Interviewer: The target is a bacterial transferase hexapeptide (six repeats) protein.

Target sequence: MISPPLNGACVGSVKIGRNVFINCNLLAMARGGITIEDNAMIAANVQLISNNHDPYDLCTLTCKPVLIREYAWVGAGATILPGVCIGRHAIVGAGSVVTKDVPDYAVAVGNPAKVIKMFDKEKFQED

Starting minibinder: MKLRVSVNGKIVELTNKSSSSDELELTEEDIGEEFKFTDKNGNTFVLKVFDYDGQLALKFYKQ

Computed backbone of the complex, before any changes:
């Protein structure tokens, strides 16, 4: 059953795939939607935030989905902001604040997080 | 449904026996629900669906 959207046409949802690792003290603000794909790893004290306030009307919530792709690793204490996609096999460093998409196979750290390394995609595919 | 978590530095499997699905989809209809996950040694973790100031929210903690 799908509820009607609230404030800005948001449809709140959380989708959690297979074999996901979640550690304690996760907070997921899911009004904009949160998807955590198969085999992703979410470390302790992570915040996933899919909504904000409209700066031109603070009584209105704005929503953008958060997507954590397969095998992504979100480090302890990281905050993922609305609309961010954490790519397949990407790593978010502990304590980072992620304001933009992190590419597949990238390592991003800091506040705001910046990509500091790219893994060799072929080393993850052993055939 | 299954999840993974760390217990005493080791990754362990948790099972929620109330669901036969390997995936979980939650909506605003699920606010107020708690999903209990238990490992083979009886450690219990809770995935709680709650209303945070009018917003669908989720948190995960050891019971």
């Amino acid at each position: 059953m799908i509820s009607p959207p609230l404030n800005g046409a948001c449809v709140g949802s959380v989708k959690i795939g297979r074999n996901v690792f979640i550690n304690c003290n996760l907070l997921a603000m899911a009004r904009g939607g949160i998807t955590i794909e198969d085999n992703a790893m979410i470390a302790a004290n992570v915040q996933l935030i899919s909504n904000n306030h409209d700066p031109y009307d603070l009584c209105t919530l704005t929503c953008k989905p958060v997507l954590i792709r397969e095998y992504a690793w979100v480090g302890a204490g990281a905050t993922i902001l609305p609309g961010v996609c954490i790519g397949r096999h990407a790593i978010v460093g502990a304590g980072s604040v992620v304001t933009k998409d992190v590419p597949d196979y990238a390592v991003a750290v800091g506040n705001p997080a910046k990509v500091i390394k790219m893994f060799d995609k072929e080393k993850f595919q052993e055939d | 449904m299954k999840l993974r978590v760390s217990v005493n530095g080791k990754i362990v499997e948790l099972t929620n026996k109330s669901s036969s699905s390997d995936e979980l989809e939650l909506t605003e209809e699920d606010i107020g629900e708690e999903f209990k996950f238990t490992d083979k040694n009886g450690n219990t973790f809770v995935l709680k669906v709650f209303d945070y100031d009018g917003q669908l929210a989720l948190k995960f903690y050891k019971q």

Designer: Every structure and outcome here is a computed prediction, with no measurement of binding behind it.

Interviewer: The first mutant changes binder arginine 4 to valine. Arg4 hydrogen-bonds to target Asn19, lies against Phe21 and pairs its backbone with Val20 and Ile22. What does this do to affinity?

Designer: It lowers predicted affinity sharply, and no reliable bound arrangement emerges. Valine lacks arginine's reach and polar tip, which may anchor this strand.

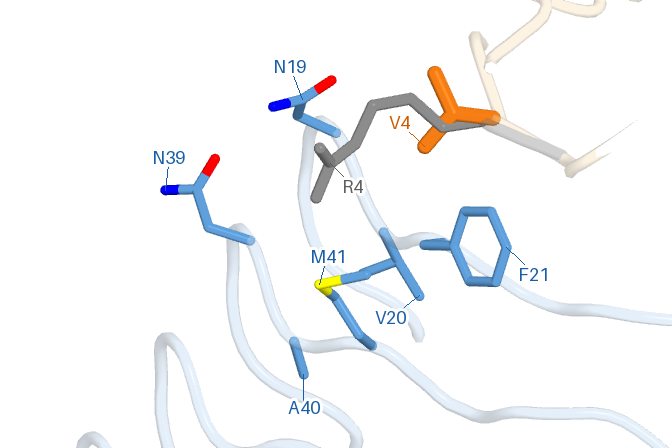
Arginine 4 to valine near target Asn19, Val20 and Phe21, with the old side chain gray, the new one orange and target residues blue. Each close-up shows one of several predicted models, with close polar atoms joined by dashes; only those that persist from model to model count as bonds in the text.

Interviewer: Next is glutamate 29 to aspartate, in a binder loop with no lasting target contact. What do you predict for engagement?

Designer: Probably no change. Aspartate keeps the charge and is equally uninvolved, so the starting sequence remains the working design.

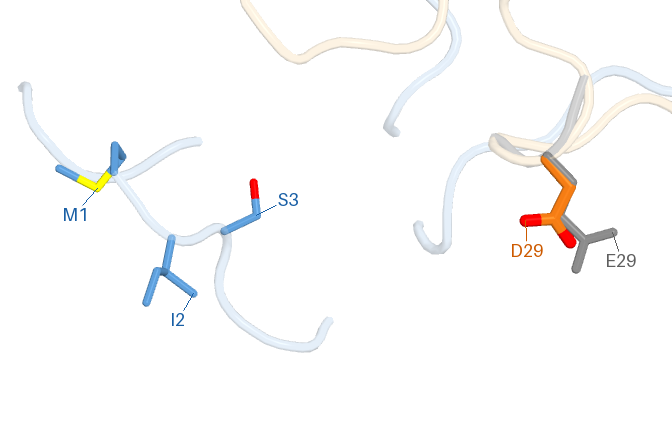
Glutamate 29 to aspartate, with target Met1, Ile2 and Ser3.

Interviewer: Take glutamate 23 to leucine with glutamate 28 to lysine. Binder Glu23 meets target Gly17 and salt-bridges Arg18, close to the negative Asp38; binder Glu28 grazes target Gly12. Should I expect a boost?

Designer: No, expect no change. Leucine keeps the packing, and lysine reaches target Val11. Losing both an attraction and a repulsion at position 23 may even out.

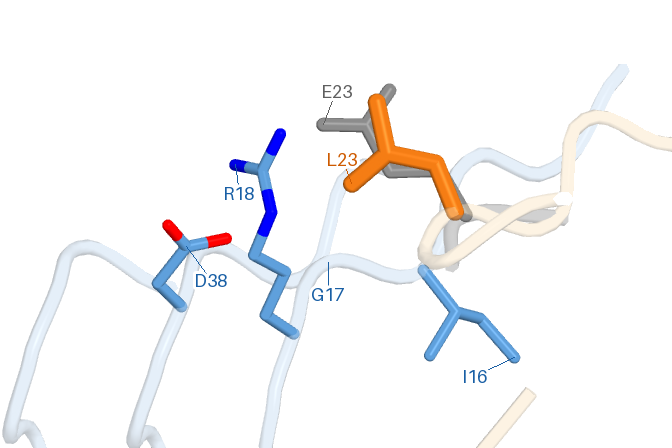
Glutamate 23 to leucine, with target Gly17, Arg18 and Asp38.

Interviewer: Binder Leu26 rests on target Val14 and pairs with its backbone. True or false: leucine 26 to phenylalanine would outperform the working design.

Designer: False, it is predicted to underperform. The Val14 contacts survive, but binder Leu3 loses target Ile22 and binder Leu24 stops packing on target Ile16. The ring may crowd its neighbors.

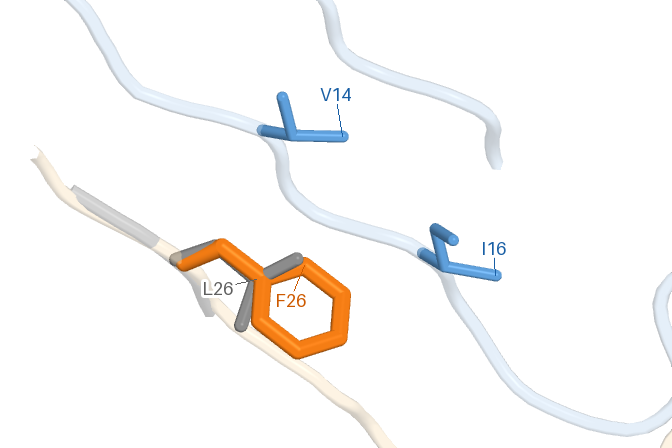
Leucine 26 to phenylalanine, with target Val14 and Ile16.

Interviewer: Binder Leu58 also rests on target Val14, and pairs its backbone with Ala28. I need something at least as good as the working design. Does leucine 58 to isoleucine clear that bar?

Designer: Yes, and surpasses it in the prediction, becoming the working design. Isoleucine keeps those contacts and adds packing on target Ala28. Its branch near the backbone suits strands and probably fills this hydrophobic spot better.

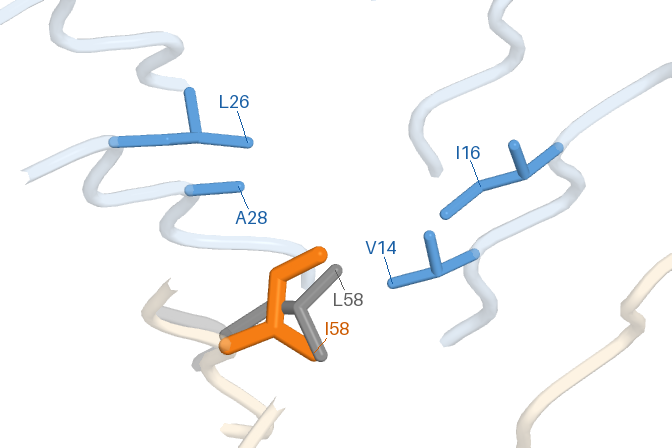
Leucine 58 to isoleucine, with target Val14 and Ala28.

Interviewer: Binder Lys59 only brushes target Leu26. Does lysine 59 to leucine strengthen binding?

Designer: No, modelled binding stays about the same. Leucine settles against target Asn25, a polar partner that probably offers it little.

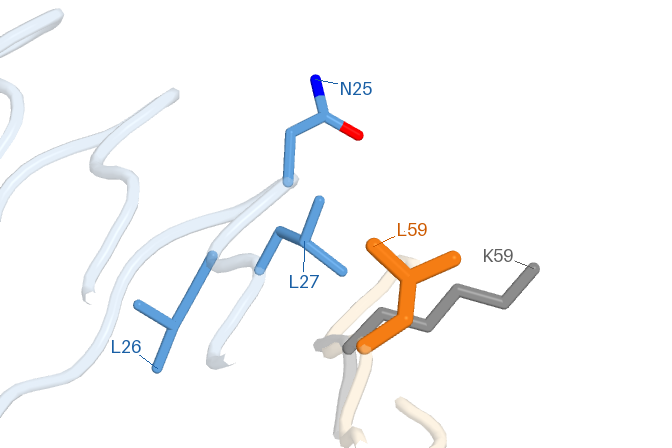
Lysine 59 to leucine, with target Asn25, Leu26 and Leu27.

Interviewer: Now valine 5 to threonine with glutamine 55 to glutamate. Binder Val5 touches target Asn23, while binder Gln55 leans on target Arg31 and hydrogen-bonds to Asn51. What happens to affinity?

Designer: Predicted affinity rises, and both replacements join the working design. Threonine hydrogen-bonds to the backbone of target Ile22. Glutamate keeps glutamine's partners and adds target Met29. A hydroxyl plausibly suits an exposed strand edge, but either replacement could be responsible.

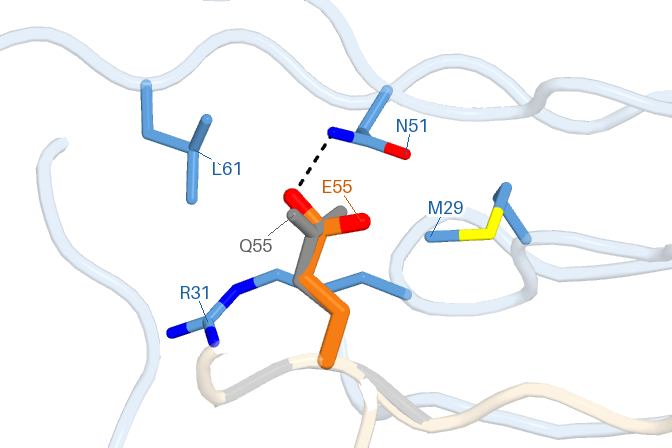
Glutamine 55 to glutamate, with target Met29, Arg31 and Asn51.

Interviewer: Consider serine 6 to methionine with leucine 56 to methionine. Binder Ser6 touches target Phe21; binder Leu56 covers target Gly12, Ser13 and Ala30, pairing with Ala30's backbone. What follows for engagement?

Designer: Probably no change. Both methionines keep the old partners, and binder Glu28 closes on target Gly12. These sites seem to have room for longer, flexible chains.

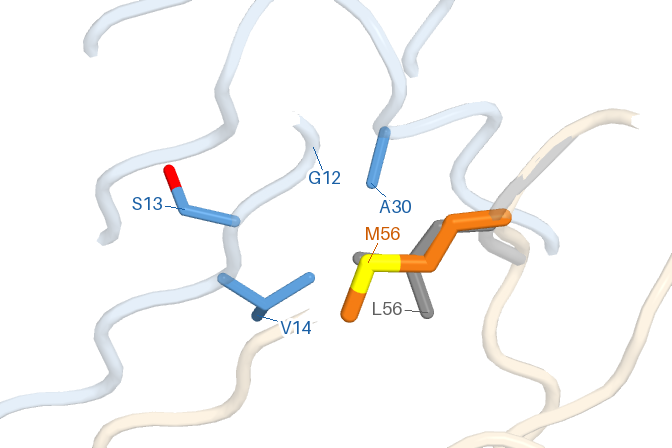
Leucine 56 to methionine, with target Gly12, Ser13 and Ala30.

Interviewer: This mutant combines arginine 4 to isoleucine, alanine 57 to valine and lysine 59 to arginine. Binder Arg4 holds target Asn19, while binder Ala57 and Lys59 skim target Ala28, Met29 and Leu26. Should I expect a boost?

Designer: No, expect a steep decline. Isoleucine keeps the backbone pairing but loses the hydrogen bonds to target Asn19. Valine makes little contact, and the new arginine meets target Leu27, which binder Phe50 loses. The earlier valine result makes position 4 a suspect, though the others may contribute.

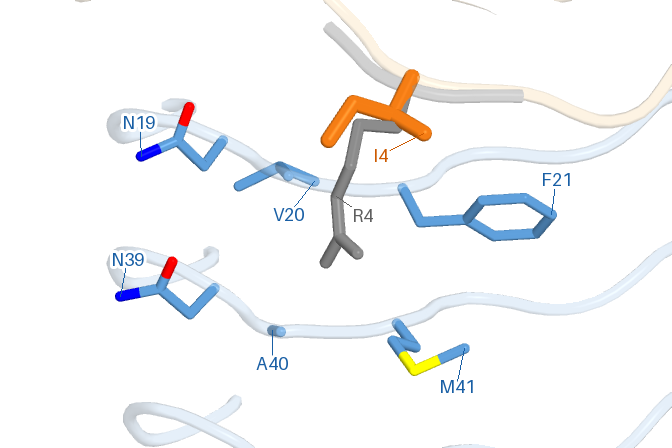
Arginine 4 to isoleucine, with target Asn19, Val20 and Phe21.

Interviewer: Binder Thr5 bonds to target Ile22's backbone, and binder Glu29 has no steady partner. True or false: threonine 5 to serine with glutamate 29 to serine would outperform the working design.

Designer: False, the two are predicted to tie. Ser5 makes the same bond, suggesting that threonine's methyl is dispensable, and Ser29 remains uninvolved.

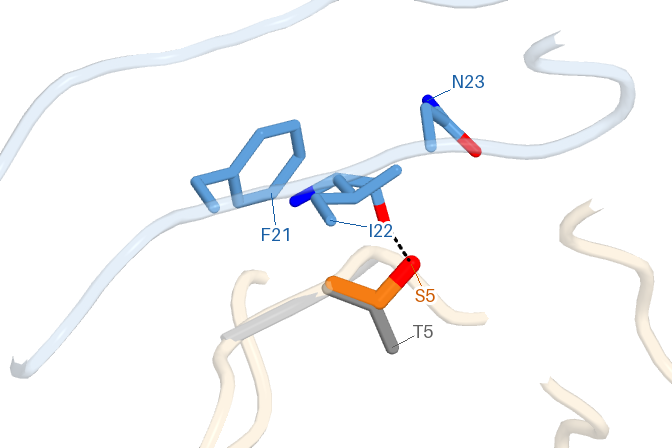
Threonine 5 to serine, with target Phe21, Ile22 and Asn23.

Interviewer: Next come serine 19 to valine, glutamate 25 to isoleucine and leucine 56 to methionine. Binder Ser19 has no steady partner, Glu25 lies on target Lys15, and Leu56 covers target Gly12, Ser13 and Ala30. Does this at least match the working design?

Designer: Yes, it is predicted to surpass it, and all three are carried forward. Valine makes no steady contact, isoleucine grazes target Val14 and Lys15, and methionine keeps leucine's partners. Binder Glu23 trades target Arg18 for a salt bridge with Lys15, and binder Glu28 meets target Gly12. Removing Glu25 may free that lysine, but no single replacement can take the credit.

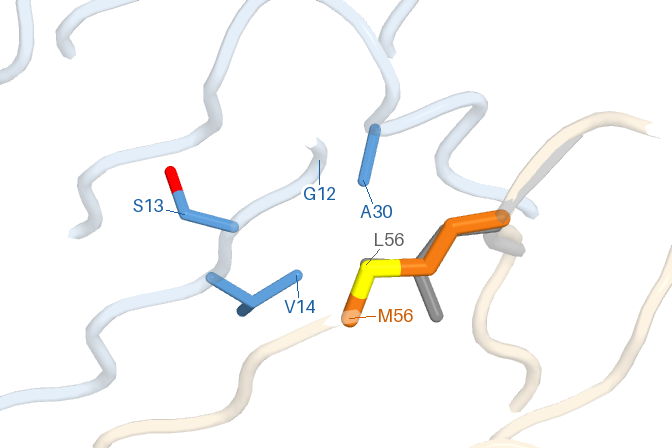
Leucine 56 to methionine, with target Gly12, Ser13, Val14 and Ala30.

Interviewer: Binder Leu3 sits on target Val20, and binder Leu26 on target Val14. Does leucine 3 to phenylalanine with leucine 26 to valine strengthen binding?

Designer: No, modelled binding weakens. Phenylalanine shifts to target Ile22, valine keeps Val14, and binder Met1 loses target Ile16. The altered sizes may fit this hydrophobic stretch less well, though either could be the cause.

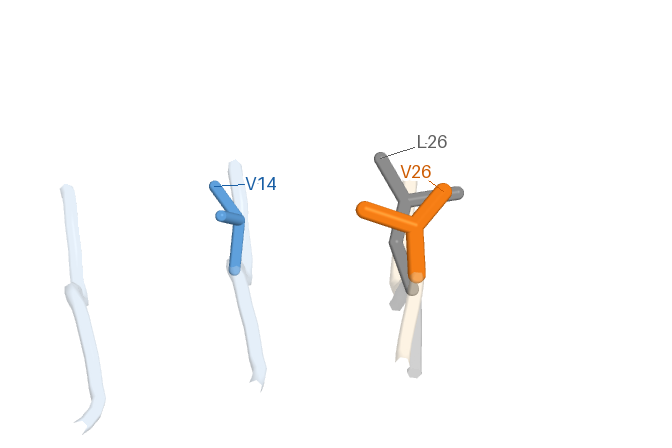
Leucine 26 to valine, with target Val14.

Interviewer: Now leucine 47 to glutamine, isoleucine 58 to glycine and phenylalanine 60 to valine. Binder Leu47 grazes target Ile16, and Ile58 covers target Val14 and Ala28. Binder Phe60 lies on target Ile22 and Asn23, pairing its backbone with Asn25 and Leu26. What does this do to affinity?

Designer: Predicted affinity falls drastically, leaving no dependable model of the complex. Together these strip away hydrophobic bulk, and glycine probably loosens a strand that pairs with the target.

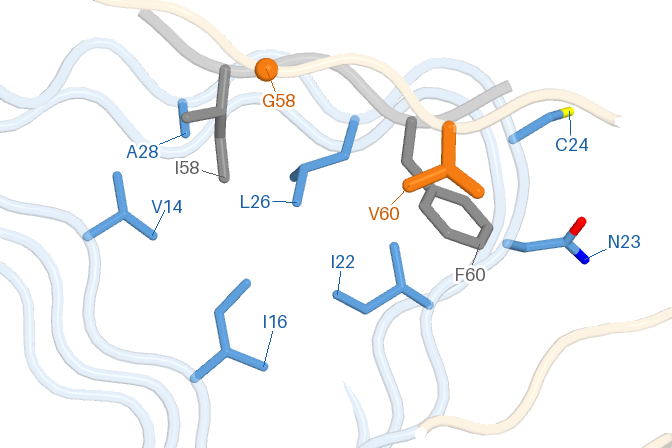
Phenylalanine 60 to valine and isoleucine 58 to glycine, with target Val14, Ile22, Asn23 and Ala28.

Interviewer: Take aspartate 22 to glutamate, glutamate 23 to leucine and leucine 26 to phenylalanine. Those binder residues respectively salt-bridge target Arg18, salt-bridge Lys15 and rest on Val14. What do you predict for engagement?

Designer: Probably weaker engagement. The Arg18 bridge and Val14 contact persist, but the Lys15 bridge goes, and binder Met1, Leu3 and Ile58 lose packing. Phenylalanine 26 already did worse alone, so crowding is a plausible contributor.

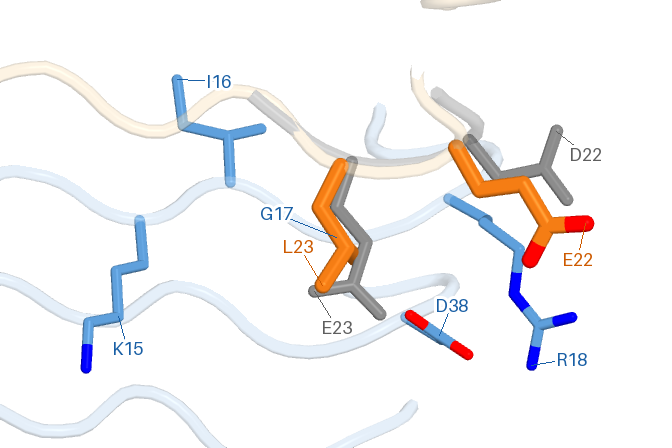
Glutamate 23 to leucine and aspartate 22 to glutamate, with target Lys15, Gly17 and Arg18.

Interviewer: Binder Glu23 bridges to target Lys15, near Asp38. Binder Glu55 now touches target Met29 and Leu61 and hydrogen-bonds to Asn51. Should glutamate 23 to glutamine with glutamate 55 to arginine boost binding?

Designer: No, expect no change. The bridge, the Asp38 repulsion and the Asn51 bond all disappear, while arginine lies along target Arg31 and Leu61. Neither negative charge appears essential.

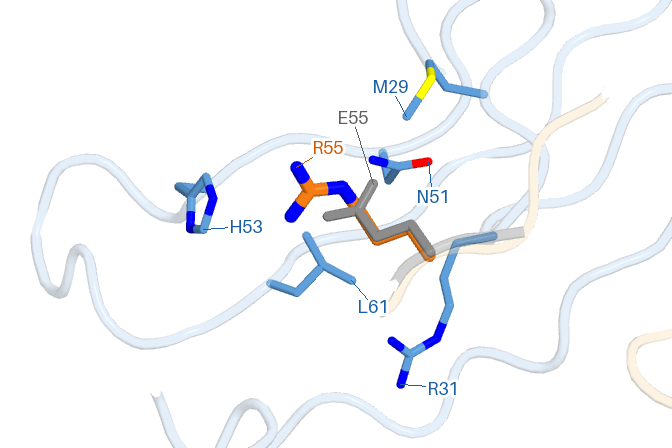
Glutamate 55 to arginine, with target Met29, Arg31, Asn51 and Leu61.

Interviewer: Binder Phe60 has its ring on target Ile22 and Asn23. True or false: phenylalanine 60 to asparagine would outperform the working design.

Designer: False, it is predicted to underperform. Asparagine hydrogen-bonds to the backbone of target Asn23, Asn25 and Leu26, but the ring's packing is gone, and binder Phe45 and Phe50 lose target Cys24 and Leu27. Polar bonds apparently cannot make up for that hydrophobic cover.

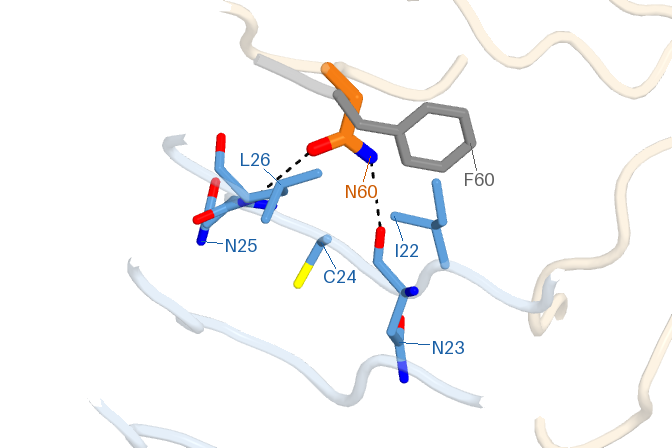
Phenylalanine 60 to asparagine, with target Ile22, Asn23, Asn25 and Leu26.

Interviewer: Binder Tyr61 is only just in reach of target Cys24. Does tyrosine 61 to threonine at least equal the working design?

Designer: Yes, it matches it in the prediction, without displacing it. Threonine merely brushes target Asn25, so this position seems peripheral.

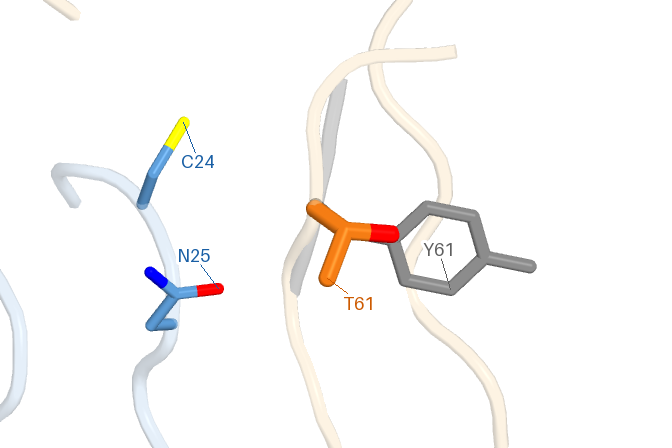
Tyrosine 61 to threonine, with target Cys24 and Asn25.

Interviewer: Binder Leu47 grazes target Ile16, and binder Phe50 rests on target Leu27. Does leucine 47 to alanine with phenylalanine 50 to methionine strengthen binding?

Designer: No, computed binding weakens. Neither new residue holds a target contact, and binder Leu26 and Ile58 lose packing on target Val14 and Ala28 respectively. The larger originals may also brace the binder's sheet.

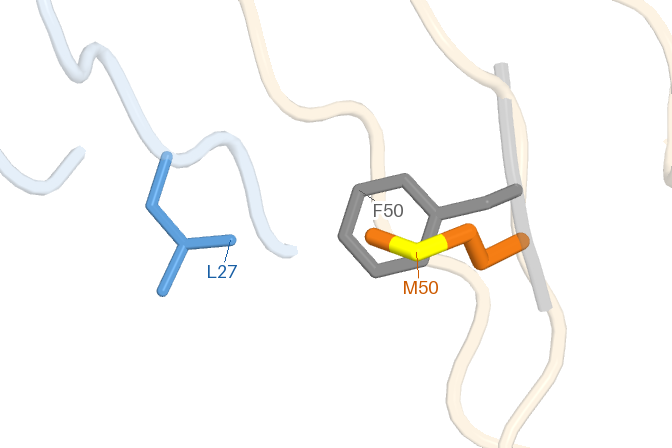
Phenylalanine 50 to methionine, with target Leu27.

Interviewer: Binder Met1 lies on target Ile16, and binder Ala57 now sits against target Met29. What does methionine 1 to tyrosine with alanine 57 to serine do to affinity?

Designer: It lowers predicted affinity greatly. Tyrosine hydrogen-bonds to the backbone of target Ile16 and Gly17, while serine only skims target Leu27 through Ala30. Binder Ser6 and Ile11 leave target Phe21, and binder Asp22 loses its bridge to target Arg18. The interface seems to shift, though the contacts don't reveal which replacement drives it.

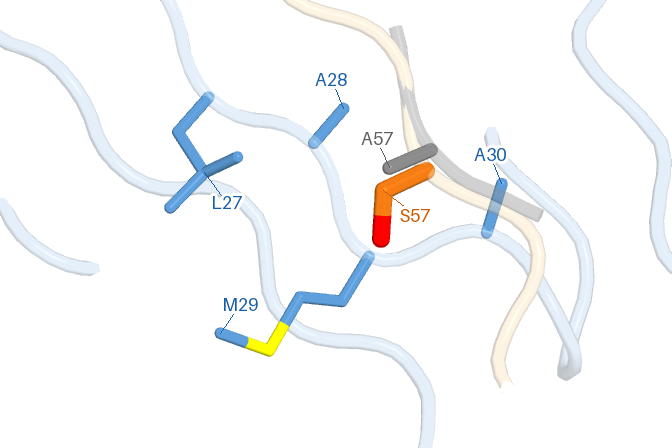
Alanine 57 to serine, with target Leu27, Ala28, Met29 and Ala30.

Interviewer: Which design comes out best overall?

Designer: The working design, with a confidently modelled interface and far better predicted binding than the start. It carries valine 5 to threonine, serine 19 to valine, glutamate 25 to isoleucine, glutamine 55 to glutamate, leucine 56 to methionine and leucine 58 to isoleucine.

Final sequence: MKLRTSVNGKIVELTNKSVSSDELILTEEDIGEEFKFTDKNGNTFVLKVFDYDGEMAIKFYKQ

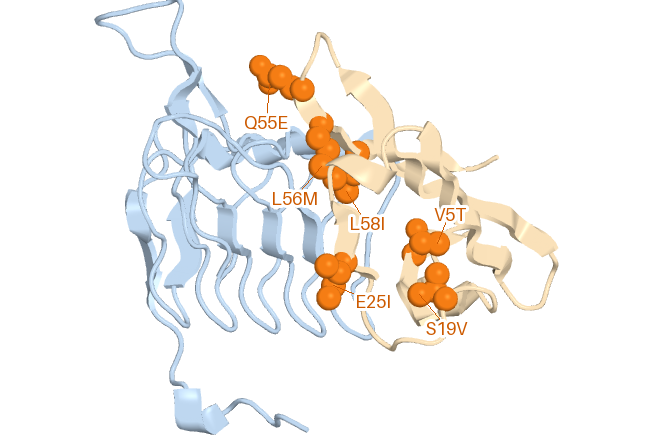
The final complex, with the target pale blue, the binder pale orange and side chains that differ from the start as orange spheres.

Interviewer: What does this target want from a binder?

Designer: The predictions favor strands that pair with its backbone around Val14 to Ile16, Val20 to Ile22 and Asn25 to Ala30. The clearest binder preferences are Arg4 reaching target Asn19, isoleucine at 58 against target Val14 and Ala28, leucine at 26 on Val14, and phenylalanine at 60 over target Ile22.

Combined replacements suggest, less firmly, keeping binder Met1, Leu3, Leu47, Phe50 and Ala57, with a small hydroxyl side chain at 5 and leucine or methionine at 56. Binder positions 23, 29, 55 and 61 look tolerant. The predictions argue against branched hydrophobic residues at 4, a bulky ring at 26, and giving up hydrophobic packing for extra hydrogen bonds.